The target was a DUF3168 domain-containing protein.

Target sequence: MIELALKAALERLTGLDVYPLLLPDELQEGITYQCISDPELYAGLLRTGLIAGRFQIAIYLLNDYTRLLQLDKKISAEWTAIVHGQLEGFPVQNVVRGGIQQSKSVLTSGNIQYRLVRDFTFHYRDASP

Starting binder sequence: NLSEKEIFKLLFGISEKELKKYVKEGIISKKEVKLVVKLARKDEKKAKKFAKKKKKLVKEAKKIGLSKEKKKILINAFIFLLNLYINPN

Structure prediction before any mutation:
């Protein structure tokens, strides 16, 4: 499954813990991933046999906005370089970087939690049955 | 061993002139040309079989009036799937 490859890649690239969907309540730093669409990739009316999986990657860091930007750049550089290659052993045709959203929260501790969400679209073979 | 032009004629039904045009226009990269040649030389019988199975994909990619971007999507999909067919995990 591509989700296992995503998790492993993010852990290796960032050294942060990676979770599906939501960061655990007790954690203030880490990465989440979420598949938000996975339609078949078409060219006009023709089916290509590939999936266009769109994933949102959310990075949470305390007090270090510069590191947040550096991690986004590092992930983006490695993933968009995949062309007819692999993500942690999972075959990927290519990766397209999508939009970005950023926010911050002041926690009760006084720490600032920065959050960066980046979309990536992975093109890969449909894992039929 | 088949030559590059023979391989592309065999798998895509395109001439050497057409291949050079696709490379110049960015529809196929030079790295992808080398990848296709490597795959076809590794297992010519499998590459032929795959091309027959994906005949509709190739025919659609060659349609007159199809945008360069759509040609690129179809051809990249073919090359990626060929690689998986020749080199199963």
């Amino acid at each position: 499954m591509i989700e296992l490859a995503l998790k492993a890649a993010l852990e290796r690239l960032t050294g942060l813990d990676v979770y599906p969907l939501l960061l655990p309540d007790e954690l203030q730093e880490g990465i989440t991933y979420q598949c938000i669409s996975d339609p078949e990739l078409y060219a006009g009316l023709l089916r290509t046999g590939l999936i266009a999986g769109r994933f949102q990657i959310a990075i949470y860091l305390l007090n270090d906005y510069t590191r947040l930007l550096q991690l986004d750049k590092k992930i983006s550089a490695e993933w968009t370089a995949i062309v007819h290659g692999q993500l942690e052993g999972f075959p990927v045709q290519n990766v397209v970087r999508g939009g970005i959203q950023q926010s911050k929260s002041v926690l009760t501790s006084g720490n600032i939690q920065y959050r960066l969400v980046r979309d990536f679209t992975f093109h890969y073979r449909d894992a039929s049955p | 061993n088949l030559s590059e032009k023979e391989i592309f004629k065999l798998l895509f039904g395109i001439s050497e002139k057409e291949l050079k045009k696709y490379v110049k226009e960015g529809i196929i990269s030079k790295k992808e040309v080398k990848l296709v040649v490597k795959l076809a030389r590794k297992d010519e019988k499998k590459a032929k079989k795959f091309a027959k199975k994906k005949k509709k994909l190739v025919k659609e990619a060659k349609k007159i009036g199809l945008s360069k971007e759509k040609k690129k999507i179809l051809i990249n999909a073919f090359i990626f799937l060929l690689n998986l067919y020749i080199n199963p995990n």

However plausible they may seem, the structures and binding effects described here were all computed, and none was measured.

## Mutant 1: Leu81→Trp

Leu81→Trp made predicted binding much stronger than that of the starting design. In the binder's fifth helix, Leu81 had packed against target Leu50 and Arg125. Tryptophan kept both partners, reached target Gly49, and formed a hydrogen bond to the backbone of target Thr48. Its indole ring offers a broad nonpolar face and an NH donor, a combination that probably suited a loop presenting both greasy surface and accessible backbone.

The effects spread beyond position 81. Binder Ile64 picked up target Leu46 and binder Lys70 picked up target Ala43 and Gly44, while binder Phe80 lost touch with target His84 and Tyr124. This mutant became the incumbent, the best design so far and the parent of the next mutant.

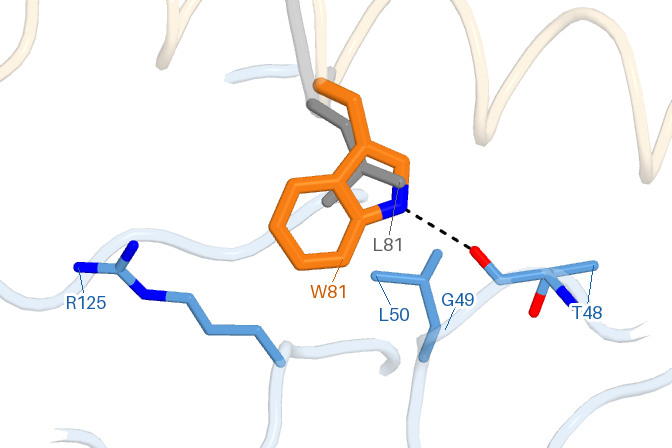
Leu81→Trp beside target Thr48, Gly49, Leu50 and Arg125, with the old side chain in gray, the new one in orange and the target's residues in blue. Only one of the repeated predictions is pictured each time, with dashes for its possible hydrogen bonds; a bond that most other predictions lack is treated as absent in the text.

## Mutant 2: Asn83→Met

Once Asn83→Met was made, the binder was predicted to grip the target more tightly than the incumbent did. Asn83, also in the fifth helix, had only grazed target His84. Methionine packed against that histidine, and binder Phe80 regained its own contact with it. A longer, flexible, nonpolar side chain can lie across an imidazole ring that a short amide hardly reaches, which may explain the gain. Met83 was carried forward.

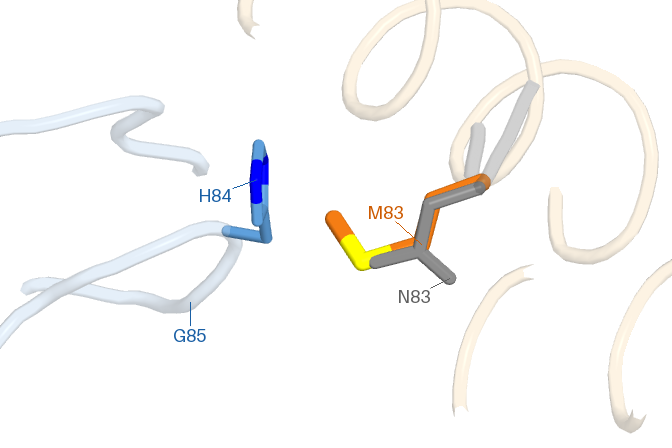
Asn83→Met with target His84 and Gly85.

## Mutant 3: Lys70→His/Leu74→Trp

According to the structural model, Lys70→His/Leu74→Trp increased binding to the target. The two positions lie a turn apart in the binder's fifth helix. Histidine at 70 rested on target Ala43 and Gly44, just as lysine had. At 74, leucine had touched target Ala43, whereas tryptophan lay against target Leu46, which binder Leu57 no longer contacted.

Flat rings can fit closely over small residues or cover an exposed leucine, so either substitution could have helped, and their contributions could not be separated. Both passed into the new incumbent.

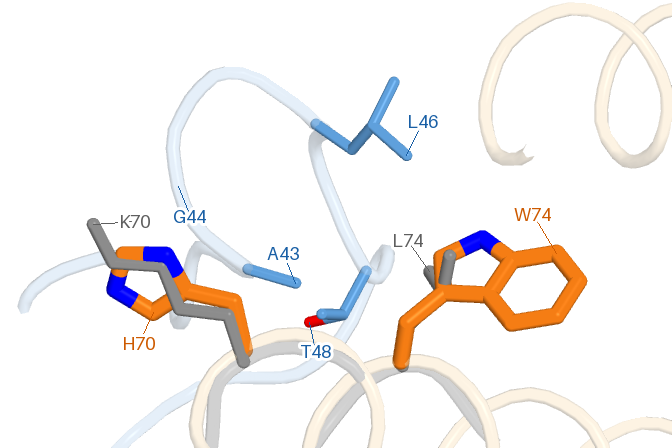
Lys70→His/Leu74→Trp with target Ala43, Gly44, Leu46 and Thr48.

## Mutant 4: Leu66→Met/Ala77→Leu

Leu66→Met/Ala77→Leu amounted to a major downgrade to predicted binding. In the incumbent, Leu66 reached from a binder loop to target Leu46, and Ala77 in the fifth helix sat against target Thr48 and Leu50. The mutant could not be placed reliably on the target, so there were no new contacts to interpret.

Methionine is a fairly mild replacement for leucine, while leucine needs considerably more room than alanine. Crowding at 77 was therefore a reasonable suspicion, although this pair alone could not establish it. The incumbent stayed.

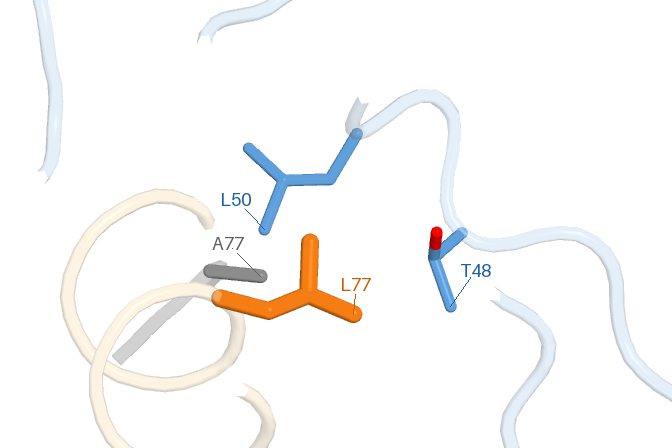
Ala77→Leu, one of the two substitutions, with target Thr48 and Leu50.

## Mutant 5: Glu32→Ala/Leu84→Tyr

The computed result for Glu32→Ala/Leu84→Tyr was much weaker binding to the target. Glu32, in the binder's third helix, had both packed against target His84 and hydrogen-bonded to it. Alanine, with neither the reach nor a polar group, made no lasting contact. In the fifth helix, binder Leu84 had touched target Pro91 and Arg125, and tyrosine kept only the proline.

The loss could have come from the missing hydrogen bond, the poorer fit of a bulky ring, or both. Neither substitution was retained.

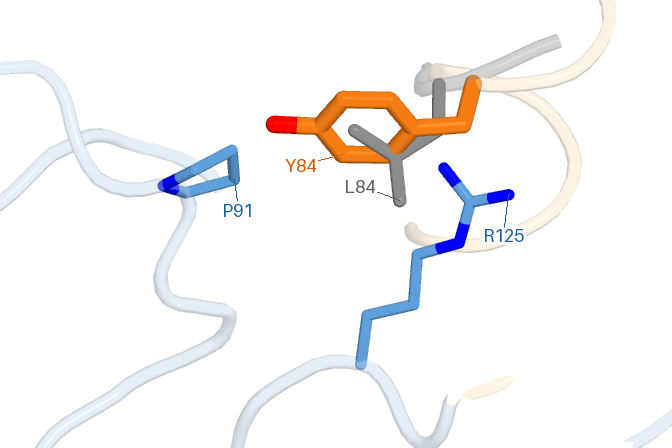
Leu84→Tyr, one of the two substitutions, with target Pro91 and Arg125.

## Mutant 6: Lys49→Glu

Lys49→Glu made essentially no difference to predicted binding. Position 49, in the binder's fourth helix, had no sustained contact with the target as either lysine or glutamate. Even a reversal of charge apparently mattered little when the side chain had no partner across the interface. The incumbent kept its lysine.

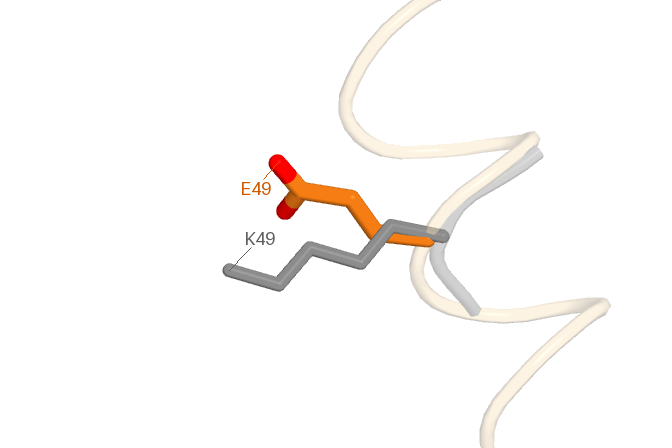
Lys49→Glu, with no target residue near enough to be drawn.

## Mutant 7: Ala77→Leu

With Ala77→Leu alone, the binder was expected to hold the target far more loosely than the incumbent did. As in the fourth mutant, no dependable binding arrangement emerged. This substitution was thus enough to cause such a loss, leaving the effect of Leu66→Met unknown.

Alanine's methyl group had nestled against target Thr48 and Leu50. The likely reading was that the helix approached the target too closely here to admit anything as large as leucine. Ala77 remained.

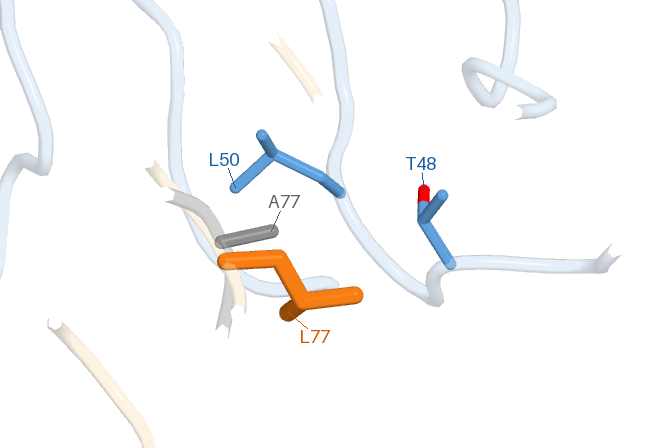
Ala77→Leu with target Thr48 and Leu50.

## Mutant 8: Phe80→Leu

In the structural model, Phe80→Leu sharply decreased binding to the target. From the binder's fifth helix, Phe80 had bridged target Leu50 and His84 in the loops and target Pro91, Val92 and Gln93 in a strand. With leucine, the position of the binder on the target became uncertain.

Leucine is also hydrophobic, but it is smaller and lacks a flat aromatic face. It probably could not fill the space among these residues, which suggested that shape mattered as well as greasiness. The substitution was discarded.

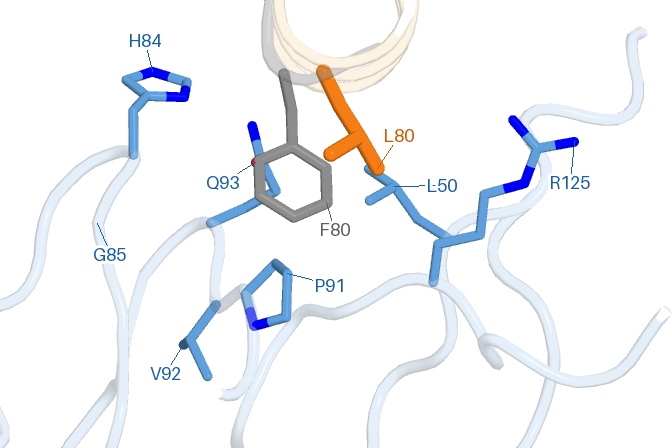
Phe80→Leu among target Leu50, His84, Gly85, Pro91, Val92, Gln93 and Arg125.

## Mutant 9: Leu35→Met/Leu84→Ala

Leu35→Met/Leu84→Ala proved a severe downgrade to modelled binding. Leu35, in the binder's third helix, had lain against target His84, and binder Leu84 against target Pro91 and Arg125. The mutant gave no trustworthy complex.

Alanine would remove most of the nonpolar surface at 84, and methionine would replace a branched side chain at 35 with a more mobile one. Either could have loosened the fit, and the blame could not be divided. Both leucines stayed.

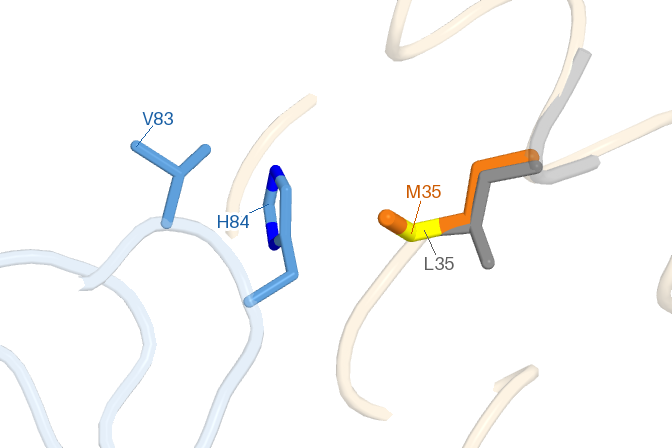
Leu35→Met, one of the two substitutions, with target Val83 and His84.

## Mutant 10: Ala61→Asp/Leu84→Phe

For Ala61→Asp/Leu84→Phe, the calculation gave far weaker binding to the target. Position 61, in the binder's fourth helix, only brushed target Leu46 before and after, although neighboring binder Glu60 lost its contact with that leucine. Phenylalanine at 84 still touched target Pro91 and Arg125.

These modest contact changes did not account for so large a drop. Aspartate is a poor helix former and would place a charge near a nonpolar residue, while phenylalanine may have fitted less well than leucine. Binder Leu84 had now been replaced in three much poorer mutants, but never on its own. The incumbent was unchanged.

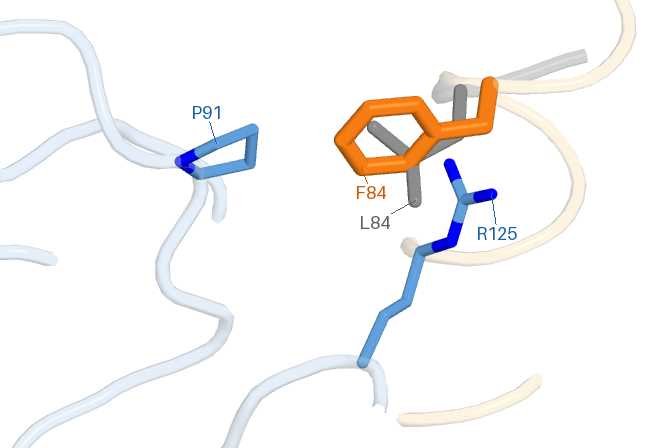
Leu84→Phe, one of the two substitutions, with target Pro91 and Arg125.

## Mutant 11: Glu60→Ala

Glu60→Ala left predicted binding about the same. Glu60, in the binder's fourth helix, had leaned on target Leu46, and alanine gave up that contact. A glutamate offers a leucine only a short nonpolar stretch, so the interaction was probably worth little. Its loss therefore seemed an unlikely explanation for the previous mutant's decline. With no clear gain from alanine, Glu60 was kept.

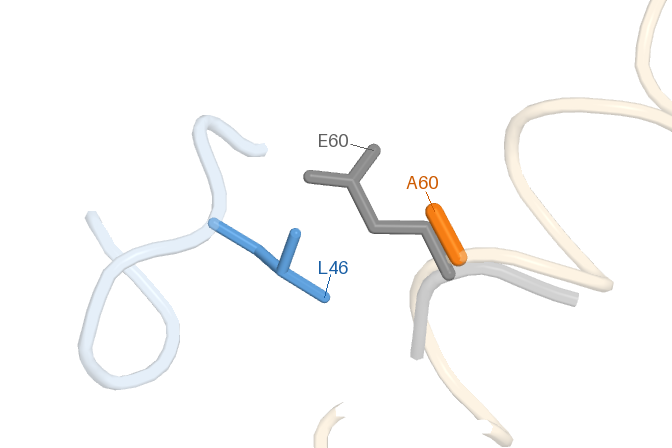
Glu60→Ala with target Leu46.

## Mutant 12: Lys54→Ile/Ile64→Thr

After Lys54→Ile/Ile64→Thr, the binder was predicted to grip the target more firmly than the incumbent did. Both positions belong to the binder's fourth helix. Position 54 made no persistent target contact with either side chain. Ile64 had packed against target Leu46, which the smaller threonine only skimmed, and binder Trp74 gained a contact with target Ala43.

Less bulk at 64 may have let the tryptophan settle against the target loop, or Ile54 may have acted through the binder's own fold. The contacts did not settle the cause. Both substitutions were carried forward.

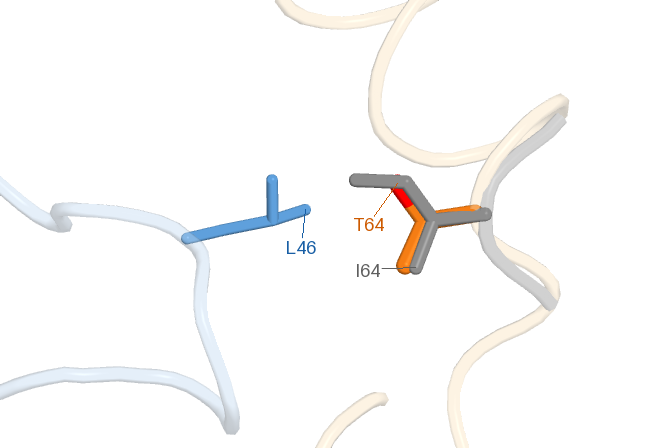
Ile64→Thr, one of the two substitutions, with target Leu46.

## Mutant 13: Phe78→Leu/Ile79→Gly

The structural model indicated that Phe78→Leu/Ile79→Gly greatly decreased binding to the target. In the binder's fifth helix, Phe78 had made glancing contact with target Arg47 and Thr48, which leucine did not sustain. Ile79 had packed against target His84, and glycine scarcely reached it.

The third helix also changed partners. Binder Glu32 and Leu35 both let go of target His84, with Glu32 losing its hydrogen bond. Instead, Leu35 met target Val83 and binder Lys31 hydrogen-bonded to the backbone of target Ala81, evidently without making up the deficit. Glycine may have weakened the helix and opened a gap beside the histidine, though Phe78→Leu could also have contributed. Neither was adopted.

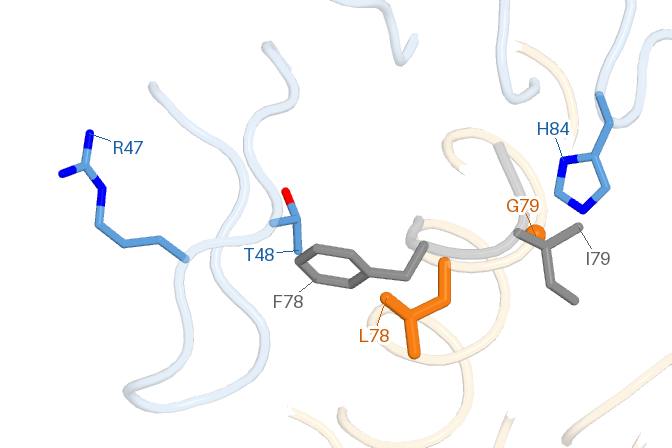
Phe78→Leu/Ile79→Gly with target Arg47, Thr48 and His84.

## Mutant 14: Lys5→Glu

Lys5→Glu was a neutral substitution for predicted binding. This position, in the binder's first helix, formed no stable target contact with either charge. As at binder position 49, the side chain appeared to lie too far from the interface to matter much. The incumbent was retained.

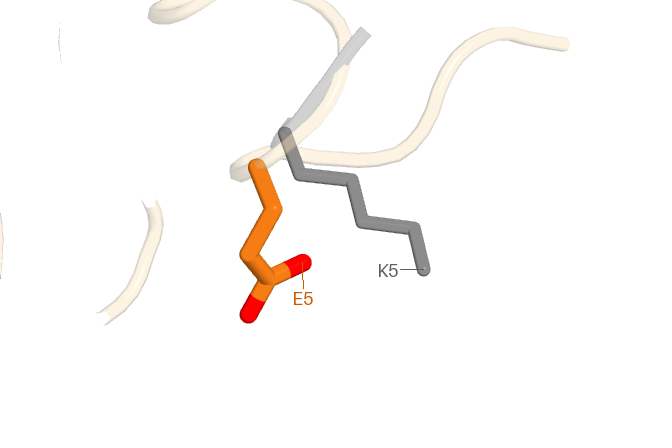
Lys5→Glu, with no target residue within drawing range.

## Mutant 15: Leu35→Lys

Binding computed for Leu35→Lys was much weaker. Lysine still lay against target His84, as leucine had, and binder Asn76 gained a contact there. However, binder Glu32 lost both its packing and its hydrogen bond with that histidine.

A positive charge about one helical turn from Glu32 may have drawn the glutamate away or made the histidine's surroundings less hospitable. Keeping a contact at the substituted position was not enough when a neighbor's interaction disappeared. Leu35 stayed.

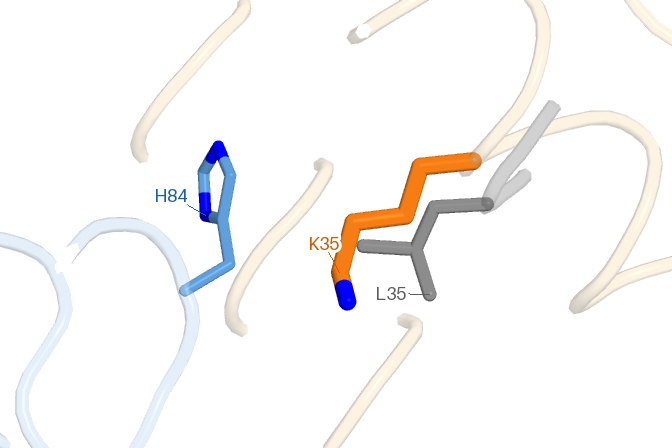
Leu35→Lys with target His84.

## Mutant 16: Phe80→Tyr

Phe80→Tyr made predicted binding far weaker. Phenylalanine had sat among target Leu50, His84, Pro91, Val92 and Gln93, whereas the tyrosine mutant had no well-defined placement on the target. Tyrosine adds only a hydroxyl, but in a snug site that group could clash or be buried without a hydrogen-bond partner. Together with the leucine result, this suggested a site closely matched to phenylalanine in size and polarity. The substitution was not kept.

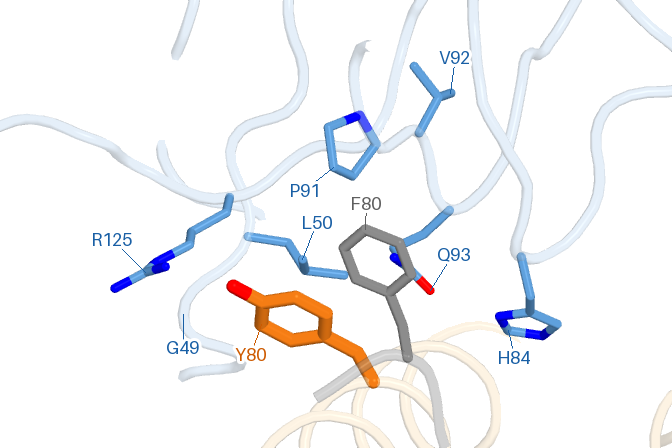
Phe80→Tyr among target Gly49, Leu50, His84, Pro91, Val92, Gln93 and Arg125.

## The best design and what the target favored

The twelfth mutant was the best overall, carrying Lys54→Ile/Ile64→Thr/Lys70→His/Leu74→Trp/Leu81→Trp/Asn83→Met. Its interface was modelled with confidence, and its predicted binding was far stronger than that of the starting design.

Final binder sequence: NLSEKEIFKLLFGISEKELKKYVKEGIISKKEVKLVVKLARKDEKKAKKFAKKIKKLVKEAKKTGLSKEHKKIWINAFIFWLMLYINPN

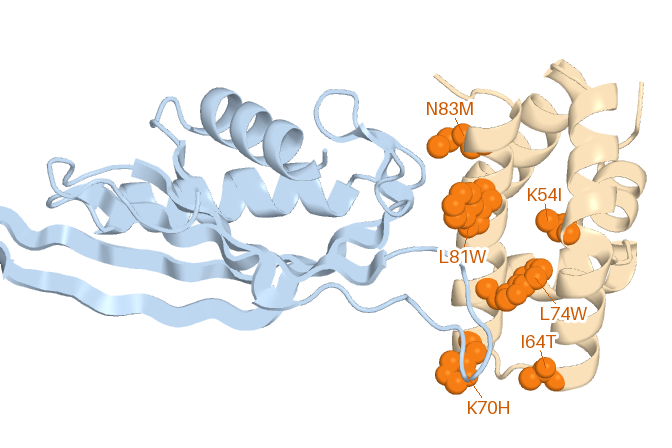
The whole final complex, with the target in pale blue, the binder in pale orange and the side chains that differ from the start as orange spheres.

The predictions favored an interface carried mainly by the binder's fifth helix. They called for phenylalanine at 80, between the target's loops and strand, and a small residue at 77, against target Thr48 and Leu50. Tryptophan at 81 gave the largest gain, pairing broad packing with a hydrogen bond to the target backbone. Leucine remained the best-supported choice at 84, facing target Pro91 and Arg125, although it was never varied alone.

Around target His84, the models favored nonpolar side chains at binder positions 35, 79 and 83, along with a hydrogen bond from binder Glu32. Every mutant seen to lose that bond fared much worse, though each had other changes too. Along the target loop from Leu41 to Leu46, binder His70 and Trp74 were favored as a pair, alongside nonpolar contacts from Leu66 and Ile73. Binder Ile54 and Thr64 likewise helped only as far as the pair was tested.

The predictions argued against bulk at binder position 77, a smaller or hydroxyl-bearing side chain at 80, a positive charge at 35 and, less certainly, glycine at 79. Reversing the charge at 5 or 49, or trimming the side chain at 60, offered no clear predicted benefit.